User: The target is Enhancer of rudimentary homolog from Spirotrichea: MSATASTHTVVLLQFTEDENSRTYLDFDSINDALDGICQIYEQKLKVVNQDAQAITYDLCDLINYLDSIRDLSCLTYNDIQKTYIPHGRDWVKSKIYMSLKKQAK

The starting binder is a nanobody: QVQLQESGGGLVQAGGSLRLSCAASGSVSNINVMGWYRQAPGKQRELVAVISGILPFYADSVKGRFTISRDNAKNTVYLQMDSLRPEDTAVYYCNARESLFSPEEYWGQGTQVTVSS

Computed backbone of the complex, before any changes:
């Protein structure tokens, strides 16, 4: 088991200007949280595209969706310091780019 | 372990079409992300298309011309390549992962696509 697989991660969201669109999700790992954010986008596409007709989407569409969310933050638990480290949407985008383009560093 | 076998490559004239297939076998029950990368001579391997669940992701250079799809019952991913151009000439590699952010991944041996003018 890798050390990063067990990092508790909280995703804080406000989808629109409406305060009632605030919510949070929590996950057992960073990777699960990032997958969860991508699943939110997938669920939105299912609602918009209930037809089985193919619609071409690309990375730019996902990135634009993430930018449309009023507030998006990820809090990752640091077990050494016993505190949560905040990350903004640019961190999420960077993780997605690295995963899709295989720009591993 | 997961093994990936590509097929469908070949020689085609510009403007033509090809359909690549990649069948996954072995311990495939946890494979949720499959895709295609390509490498032309003297260049780095680059993203072509990836499908995660129902979400396709395309490189800008192929958007509108290529379509990725997946048959989960067969654990097979397809790449429909239309309006092919000479710059699409490359070895196309299949890639598979458990999830978009999983560190463990599998690669095929590649299939050659050659687009002549």
């Amino acid at each position: 088991m890798s050390a990063t697989a067990s990092t508790h991660t909280v995703v804080l969201l406000q989808f629109t200007e409406d305060e009632n669109s605030r919510t949070y999700l929590d996950f057992d790992s960073i990777n699960d949280a990032l997958d969860g954010i991508c699943q939110i986008y997938e669920q939105k596409l299912k609602v918009v595209n209930q037809d089985a007709q193919a619609i071409t989407y690309d990375l730019c569409d996902l990135i634009n969706y993430l930018d449309s969310i009023r507030d998006l933050s990820c809090l990752t638990y640091n077990d050494i310091q016993k505190t949560y480290i905040p990350h903004g949407r640019d961190w999420v985008k960077s993780k997605i780019y690295m995963s899709l383009k295989k720009q591993a560093k | 372990q997961v093994q990936l076998q590509e097929s469908g490559g070949g020689l085609v004239q510009a403007g033509g079409s090809l359909r690549l297939s990649c069948a996954a076998s072995g311990s495939v029950s946890n494979i949720n992300v499959m895709g295609w990368y390509r490498q032309a001579p003297g260049k780095q391997r680059e993203l072509v298309a990836v499908i995660s669940g129902i979400l396709p992701f395309y490189a800008d250079s192929v958007k509108g011309r290529f379509t990725i799809s997946r048959d989960n019952a067969k654990n097979t991913v397809y790449l429909q390549m239309d309006s092919l151009r000479p710059e699409d000439t490359a070895v196309y590699y299949c890639n598979a992962r458990e999830s978009l952010f999983s560190p463990e991944e599998y690669w095929g041996q590649g299939t050659q696509v050659t687009v002549s003018s």

Where do they meet?

Advisor: Numbering each chain sequentially, without an antibody scheme, the binder's CDR3 rests L100 and F101 against helices bearing target L34, D35, C38, I96, S99 and L100. CDR2 reaches target E42, L45, K46 and T56, while the framework meets target D58, D61 and K102. All structures and binding effects here are predicted by a model and should not be taken as experimental results.

User: Binder L100 touches target C38 and L100, and its backbone hydrogen-bonds to target S99. Does L100Y leave affinity intact?

Advisor: No, predicted affinity drops, so the starting design remains the current lead. The candidate cannot be placed reliably, leaving no contacts to explain the loss.

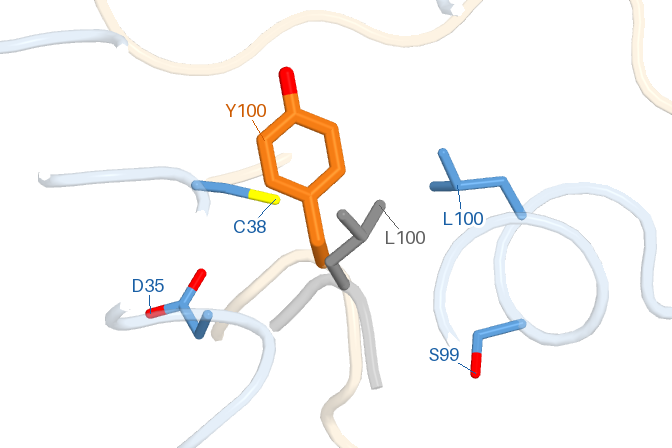
L100Y beside target C38, S99 and L100, with the old side chain gray, the new one orange and target residues blue. In every panel, a dashed line is a polar contact in that particular model; the text goes by what most predictions agree on, which may be fewer bonds.

User: Binder P56 grazes target Y57, and binder S99 hydrogen-bonds to target D35. Does P56L+S99N improve complementarity?

Advisor: Yes, modelled binding improves, making this the current lead. L56 forms a backbone hydrogen bond with target Y57, and N99 rests against target D35. Replacing proline frees a backbone NH, which may help pairing with the target strand, though either mutation could be responsible.

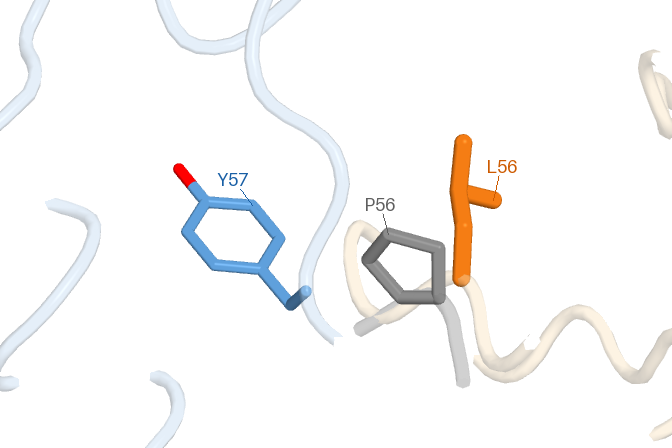
P56L beside target Y57.

User: Binder L55 now touches target Y41, and F57 touches target D58, L59, L62 and L100. Would L55F+F57L outcompete the current lead?

Advisor: Yes, by a wide predicted margin, and both mutations are kept. F55 contacts target E42, L45, K46, I55 and Y57, while L57 lies against target Y57 and D58. Binder I54 and L56 gain backbone bonds to target I55, suggesting that the pair seats CDR2 better along the strand.

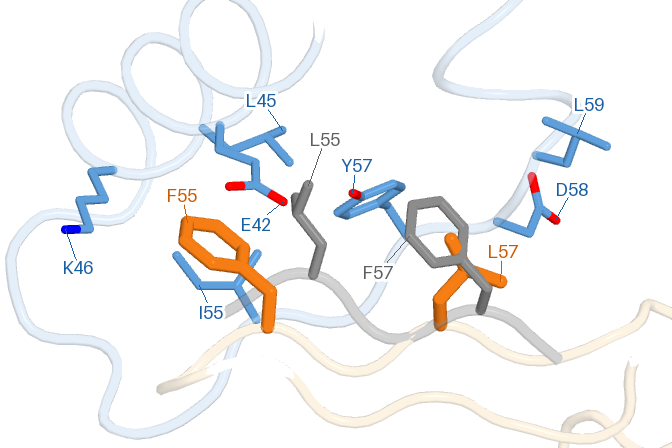
L55F+F57L among target E42, I55, Y57 and D58.

User: Binder S52 has no consistent contact. Does S52R give better affinity than the current lead has?

Advisor: Yes, computed affinity is better, and this becomes the current lead. R52 forms salt bridges with target D35 and E42 and touches target Q39. Its long, positive side chain probably suits this acidic helix face.

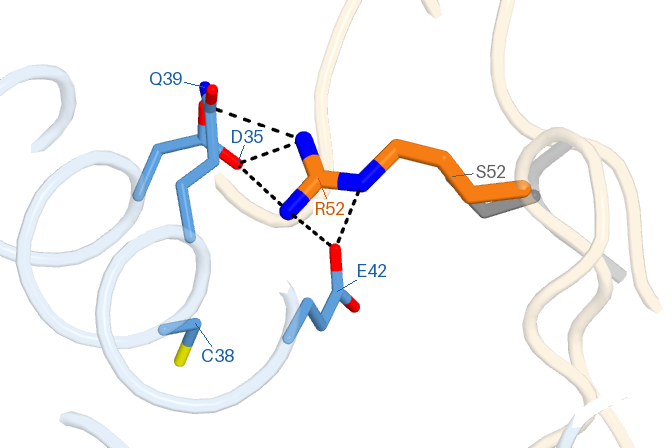
S52R near target D35, Q39 and E42.

User: Besides those R52 bridges, binder L56 touches target A54 and pairs with the backbone of target I55 and Y57. With R52L+L56Y, would binding get stronger?

Advisor: No, it is predicted to weaken greatly. L52 only brushes target E42, whereas Y56 keeps the backbone bonds and adds target T56. The missing salt bridges are the likelier cause.

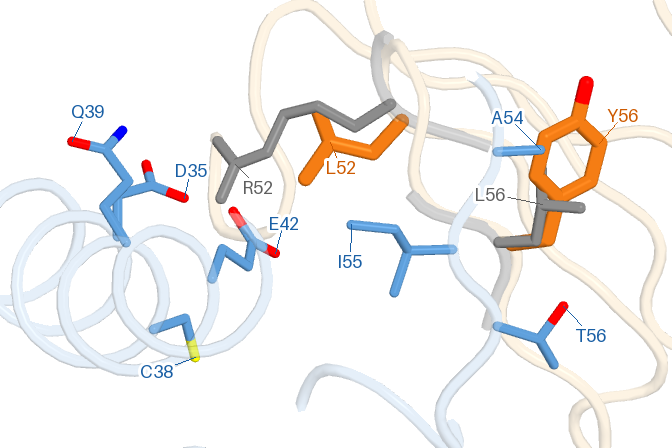
R52L+L56Y near target D35, E42, A54 and T56.

User: Binder I54 touches target Q53 and I55, next to L56 on target A54. Does I54S+L56F preserve affinity?

Advisor: No, expected affinity falls. Both positions keep their backbone bonds and F56 adds target T56, but S54 loses the isoleucine's packing. Backbone pairing may need that side-chain support.

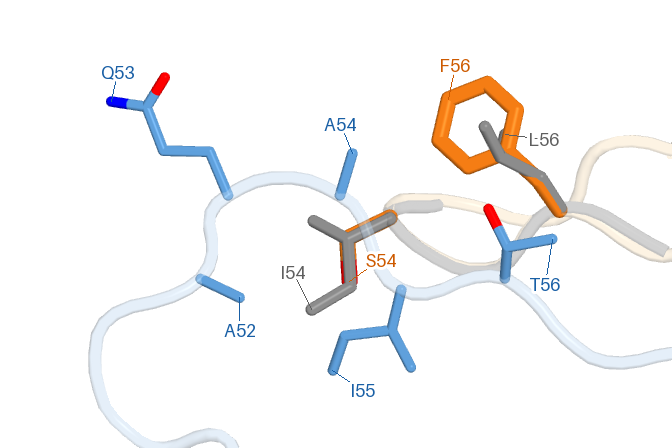
I54S+L56F along target Q53, A54, I55 and T56.

User: Binder F55 lies against target E42, I55 and Y57. Binder L100 touches target C38 and L100, with a backbone bond to target D35. Does F55Y+L100V improve the fit?

Advisor: No, modelled binding is much worse. Y55 hydrogen-bonds to the backbone of target E42 but leaves target Y57, and V100 retains only target L100. Lost packing at either position could explain it.

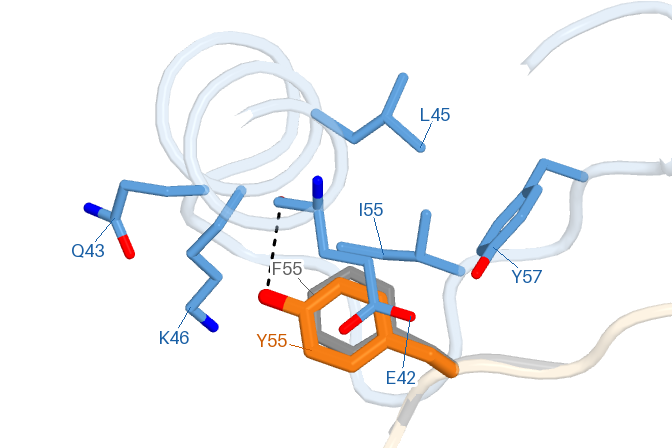
F55Y near target E42, I55 and Y57.

User: Binder P103 skims target N31, while binder L100 sits against target C38 and L100. Would L100E+P103I outcompete the current lead?

Advisor: No, it is expected to lose heavily. E100 gives up target C38 and D35, and I103 touches target T4. A carboxylate plausibly suits this nonpolar patch poorly, especially with acidic residues nearby.

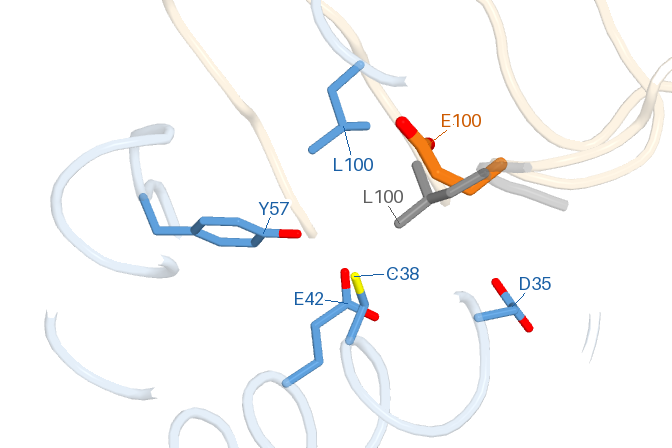
L100E near target D35, C38, E42 and L100.

User: Binder E105 forms a salt bridge with target K102, F55 and L56 line the strand, and binder L100 covers target C38. Does F55W+L56K+L100I+E105N give better affinity?

Advisor: No, predicted affinity is far poorer. W55 and K56 retain the strand contacts, but I100 loses target C38 and D35, and N105 finds no lasting partner. With four mutations, the cause is unresolved.

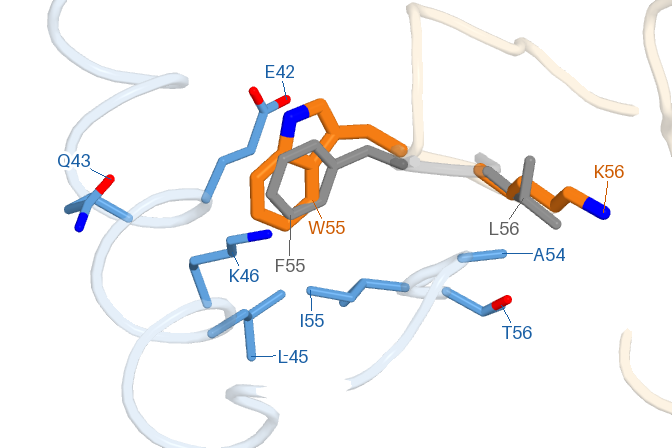
F55W+L56K near target E42, K46, A54 and I55.

User: Binder F101 spans target N31, L34, D35, C38, I96, S99 and L100, and F55 sits between target E42 and the strand. Would F55R+F101V strengthen binding?

Advisor: No, computed binding weakens sharply. R55 forms a salt bridge with target E42 but loses target I55 and Y57, while V101 misses target C38 and L100. The new charge pair apparently cannot repay the lost packing.

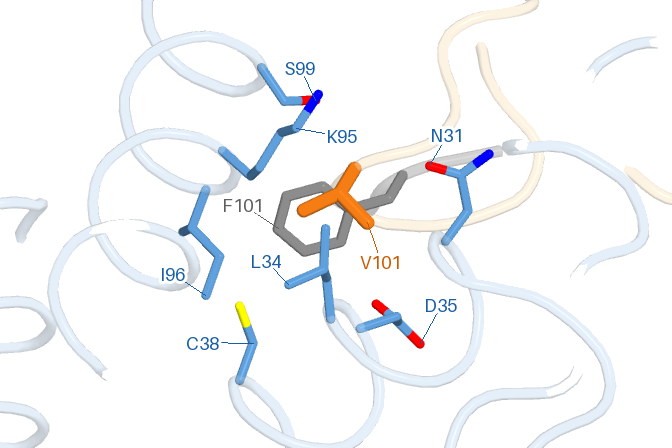
F101V near target L34, C38 and I96.

User: Binder N95 hardly reaches target K102, whereas F101 has that broad helical contact. Does N95E+F101Q leave affinity intact?

Advisor: Yes, predicted affinity is about the same, and the current lead stays. E95 gains a salt bridge with target K102, while Q101 loses target C38, S99 and L100. The effects may cancel, or both may be small.

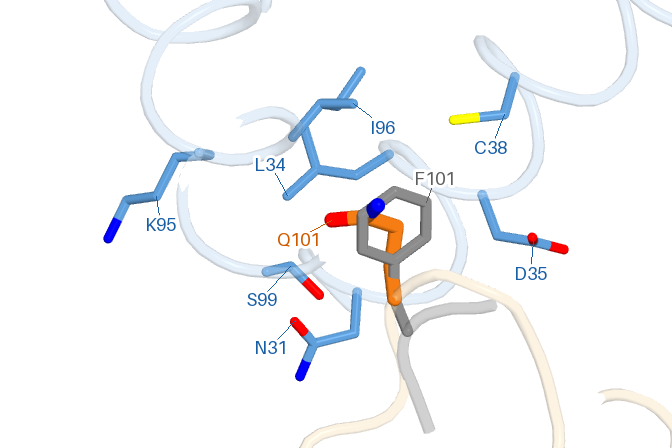
F101Q near target N31, L34, D35 and I96.

User: Binder Y58 touches target T56 and pairs with the backbone of target Y57, with F101 still on the helices. Does Y58N+F101Y improve complementarity?

Advisor: No, modelled binding worsens. Y101 keeps the same partners, and N58 trades target T56 for a backbone bond to target L59. That trade may hurt, as may the lost bond between binder L100 and target D35.

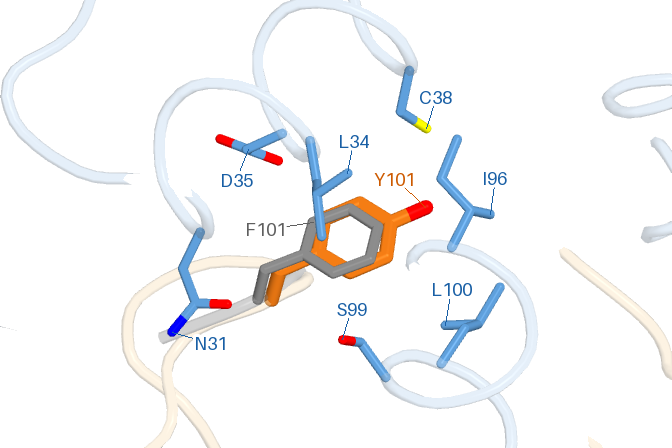
F101Y near target L34, D35, C38 and S99.

User: Binder I54 and L56 pair with the strand, and binder L100 and F101 share target C38. Would I54V+L56Y+L100G+F101I outcompete the current lead?

Advisor: No, it is predicted to fall far behind. No reliable arrangement emerges, so contacts cannot say why, although glycine would remove the leucine's packing and could loosen CDR3.

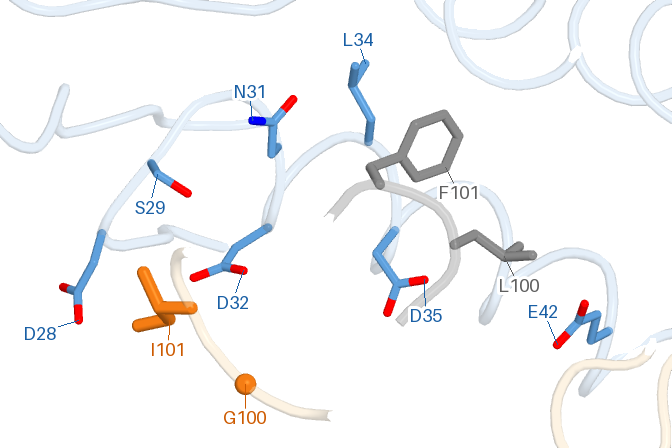
L100G+F101I laid onto the earlier design's pose, near target N31, L34 and D35.

User: Binder R52 bridges target D35 and E42, and F55 touches target E42, I55 and Y57. Does R52V+F55Y give higher affinity?

Advisor: No, computed affinity is lower. The binder shifts, with V52 grazing target L100 and Y55 moving to target Y41, L59 and L62 while bonding to the backbone of target E42. Losing the salt bridges may let CDR2 slide.

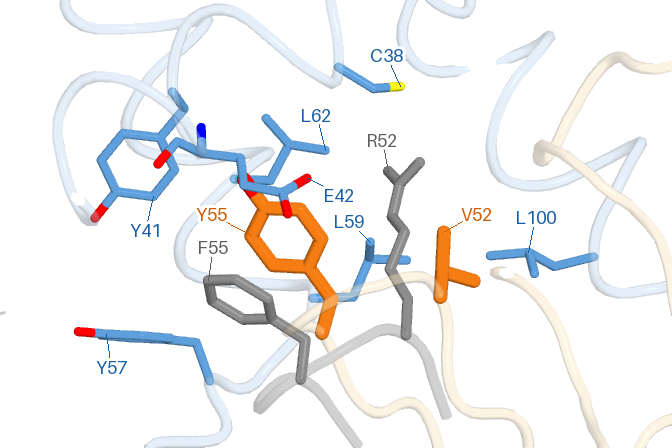
R52V+F55Y near target Y41, E42, L59 and L62, with the old binder laid onto the new pose.

User: Binder L57 rests on target Y57 and D58. If the binder carried L57T, would binding get stronger?

Advisor: No, it is expected to weaken instead. T57 hydrogen-bonds to the backbone of target Y57, but the leucine's packing disappears, as does binder Y58's backbone bond. Nonpolar bulk seems more useful here than a hydroxyl.

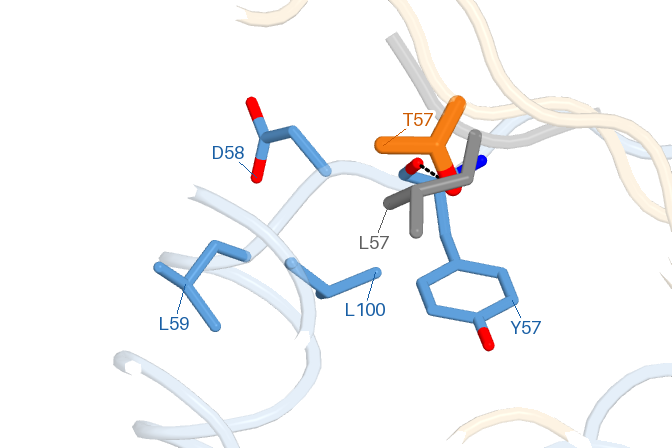
L57T beside target Y57, D58 and L59.

User: Binder N95 lies at the fringe of target K102, and binder L100 meets target D35, C38 and L100. Does affinity survive N95Q+L100N?

Advisor: No, predicted affinity drops steeply. Q95 has no stable contact, and N100 keeps only target L100. Asparagine is probably too polar to stand in for leucine.

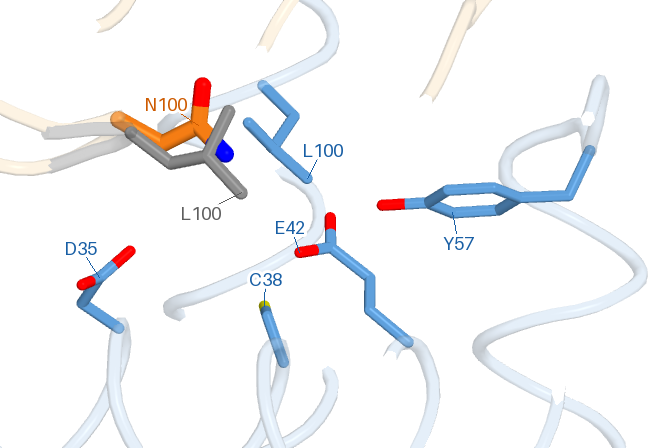
L100N near target D35, C38 and L100.

User: Binder L100 and F101 both contact target C38 and L100. Does L100I+F101Y make a better fit?

Advisor: No, modelled binding worsens greatly. Neither new residue reaches target C38, and I100 lacks the backbone bond to target D35. Since Y101 keeps its contacts in the earlier candidate with leucine beside it, isoleucine's branching near the backbone is the likelier problem.

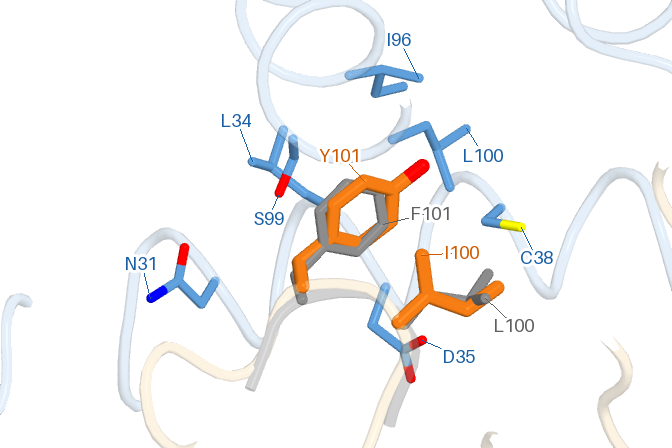
L100I+F101Y near target L34, D35, C38 and L100.

User: Binder Y58 touches target T56, F101 spans the helices, P103 skims target N31, and E105 pairs with target K102. Would Y58F+F101L+P103A+E105N outcompete the current lead?

Advisor: Yes, the predictions suggest it would, so it becomes the current lead. F58 and A103 keep their predecessors' contacts. L101 touches target L34, D35 and L100, with a backbone bond to that aspartate, and N105 hydrogen-bonds to target Q103. Binder L47 gains a backbone bond with target K101, so the framework may settle better, but no single mutation can be credited.

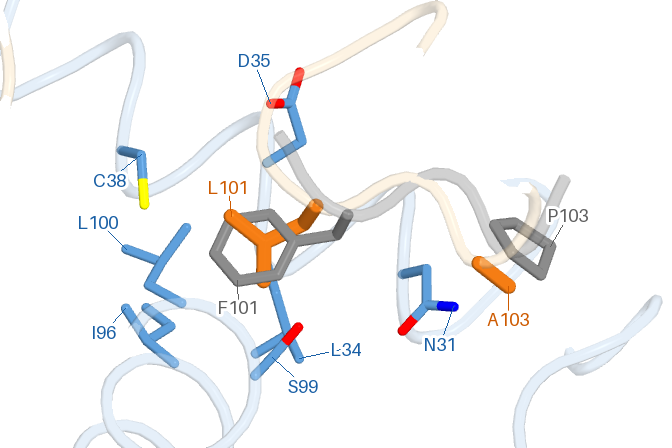
F101L+P103A near target N31, L34, D35 and L100.

User: Binder R52 still bridges target D35 and E42, and L56 pairs with target I55 and Y57. Does R52F+L56Y give better affinity?

Advisor: No, expected affinity is much poorer. F52 contacts target L59, and the backbone bonds of Y56 move to target Y57 and L59. Losing the arginine probably removes an anchor, although the tyrosine may contribute.

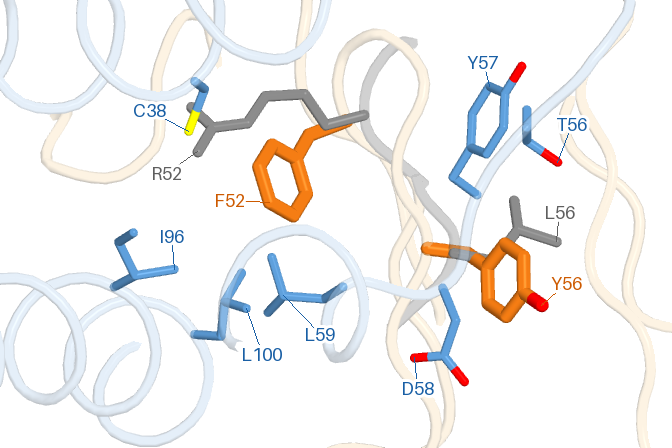
R52F+L56Y near target T56, Y57 and L59, with the old binder laid onto the new pose.

User: Which design is best overall?

Advisor: The one carrying S52R+L55F+P56L+F57L+Y58F+S99N+F101L+P103A+E105N, which has a confidently modelled interface and is predicted to bind far better than the start.

Its sequence is: QVQLQESGGGLVQAGGSLRLSCAASGSVSNINVMGWYRQAPGKQRELVAVIRGIFLLFADSVKGRFTISRDNAKNTVYLQMDSLRPEDTAVYYCNARENLLSAENYWGQGTQVTVSS

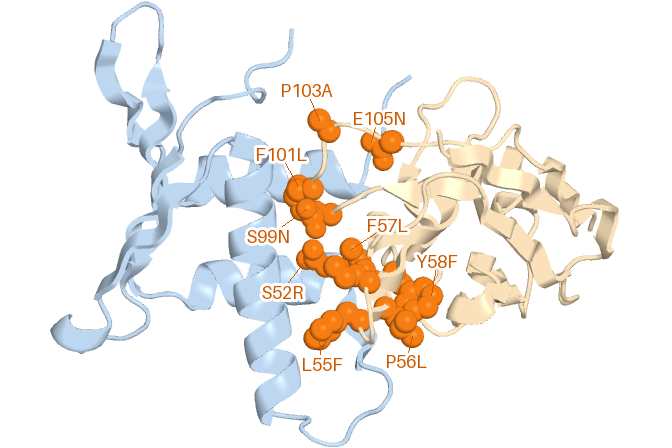
The final complex, with the target pale blue, the binder pale orange and side chains that differ from the start as orange spheres.

User: What does this target want from a binder?

Advisor: The predictions favor a CDR2 whose backbone at positions 54, 56 and 58 pairs with target I55 and Y57, supported by nonpolar side chains: binder I54, F55, L56, L57 and an aromatic at 58. They also favor arginine at 52, facing target D35 and E42.

In CDR3 they favor leucine at 100, against target C38 and L100. Every candidate replacing it fares worse, though only tyrosine is tested alone. Binder position 101 looks more tolerant, with phenylalanine or leucine in leading designs. Around this core, binder K63 pairs with target D58 and D61, while binder L47 and N105 hold target K101 and Q103.

The predictions argue against removing R52, putting polar or beta-branched residues at 100, or trading CDR2 packing for an isolated hydrogen bond or salt bridge, though much of that evidence comes from combined mutations.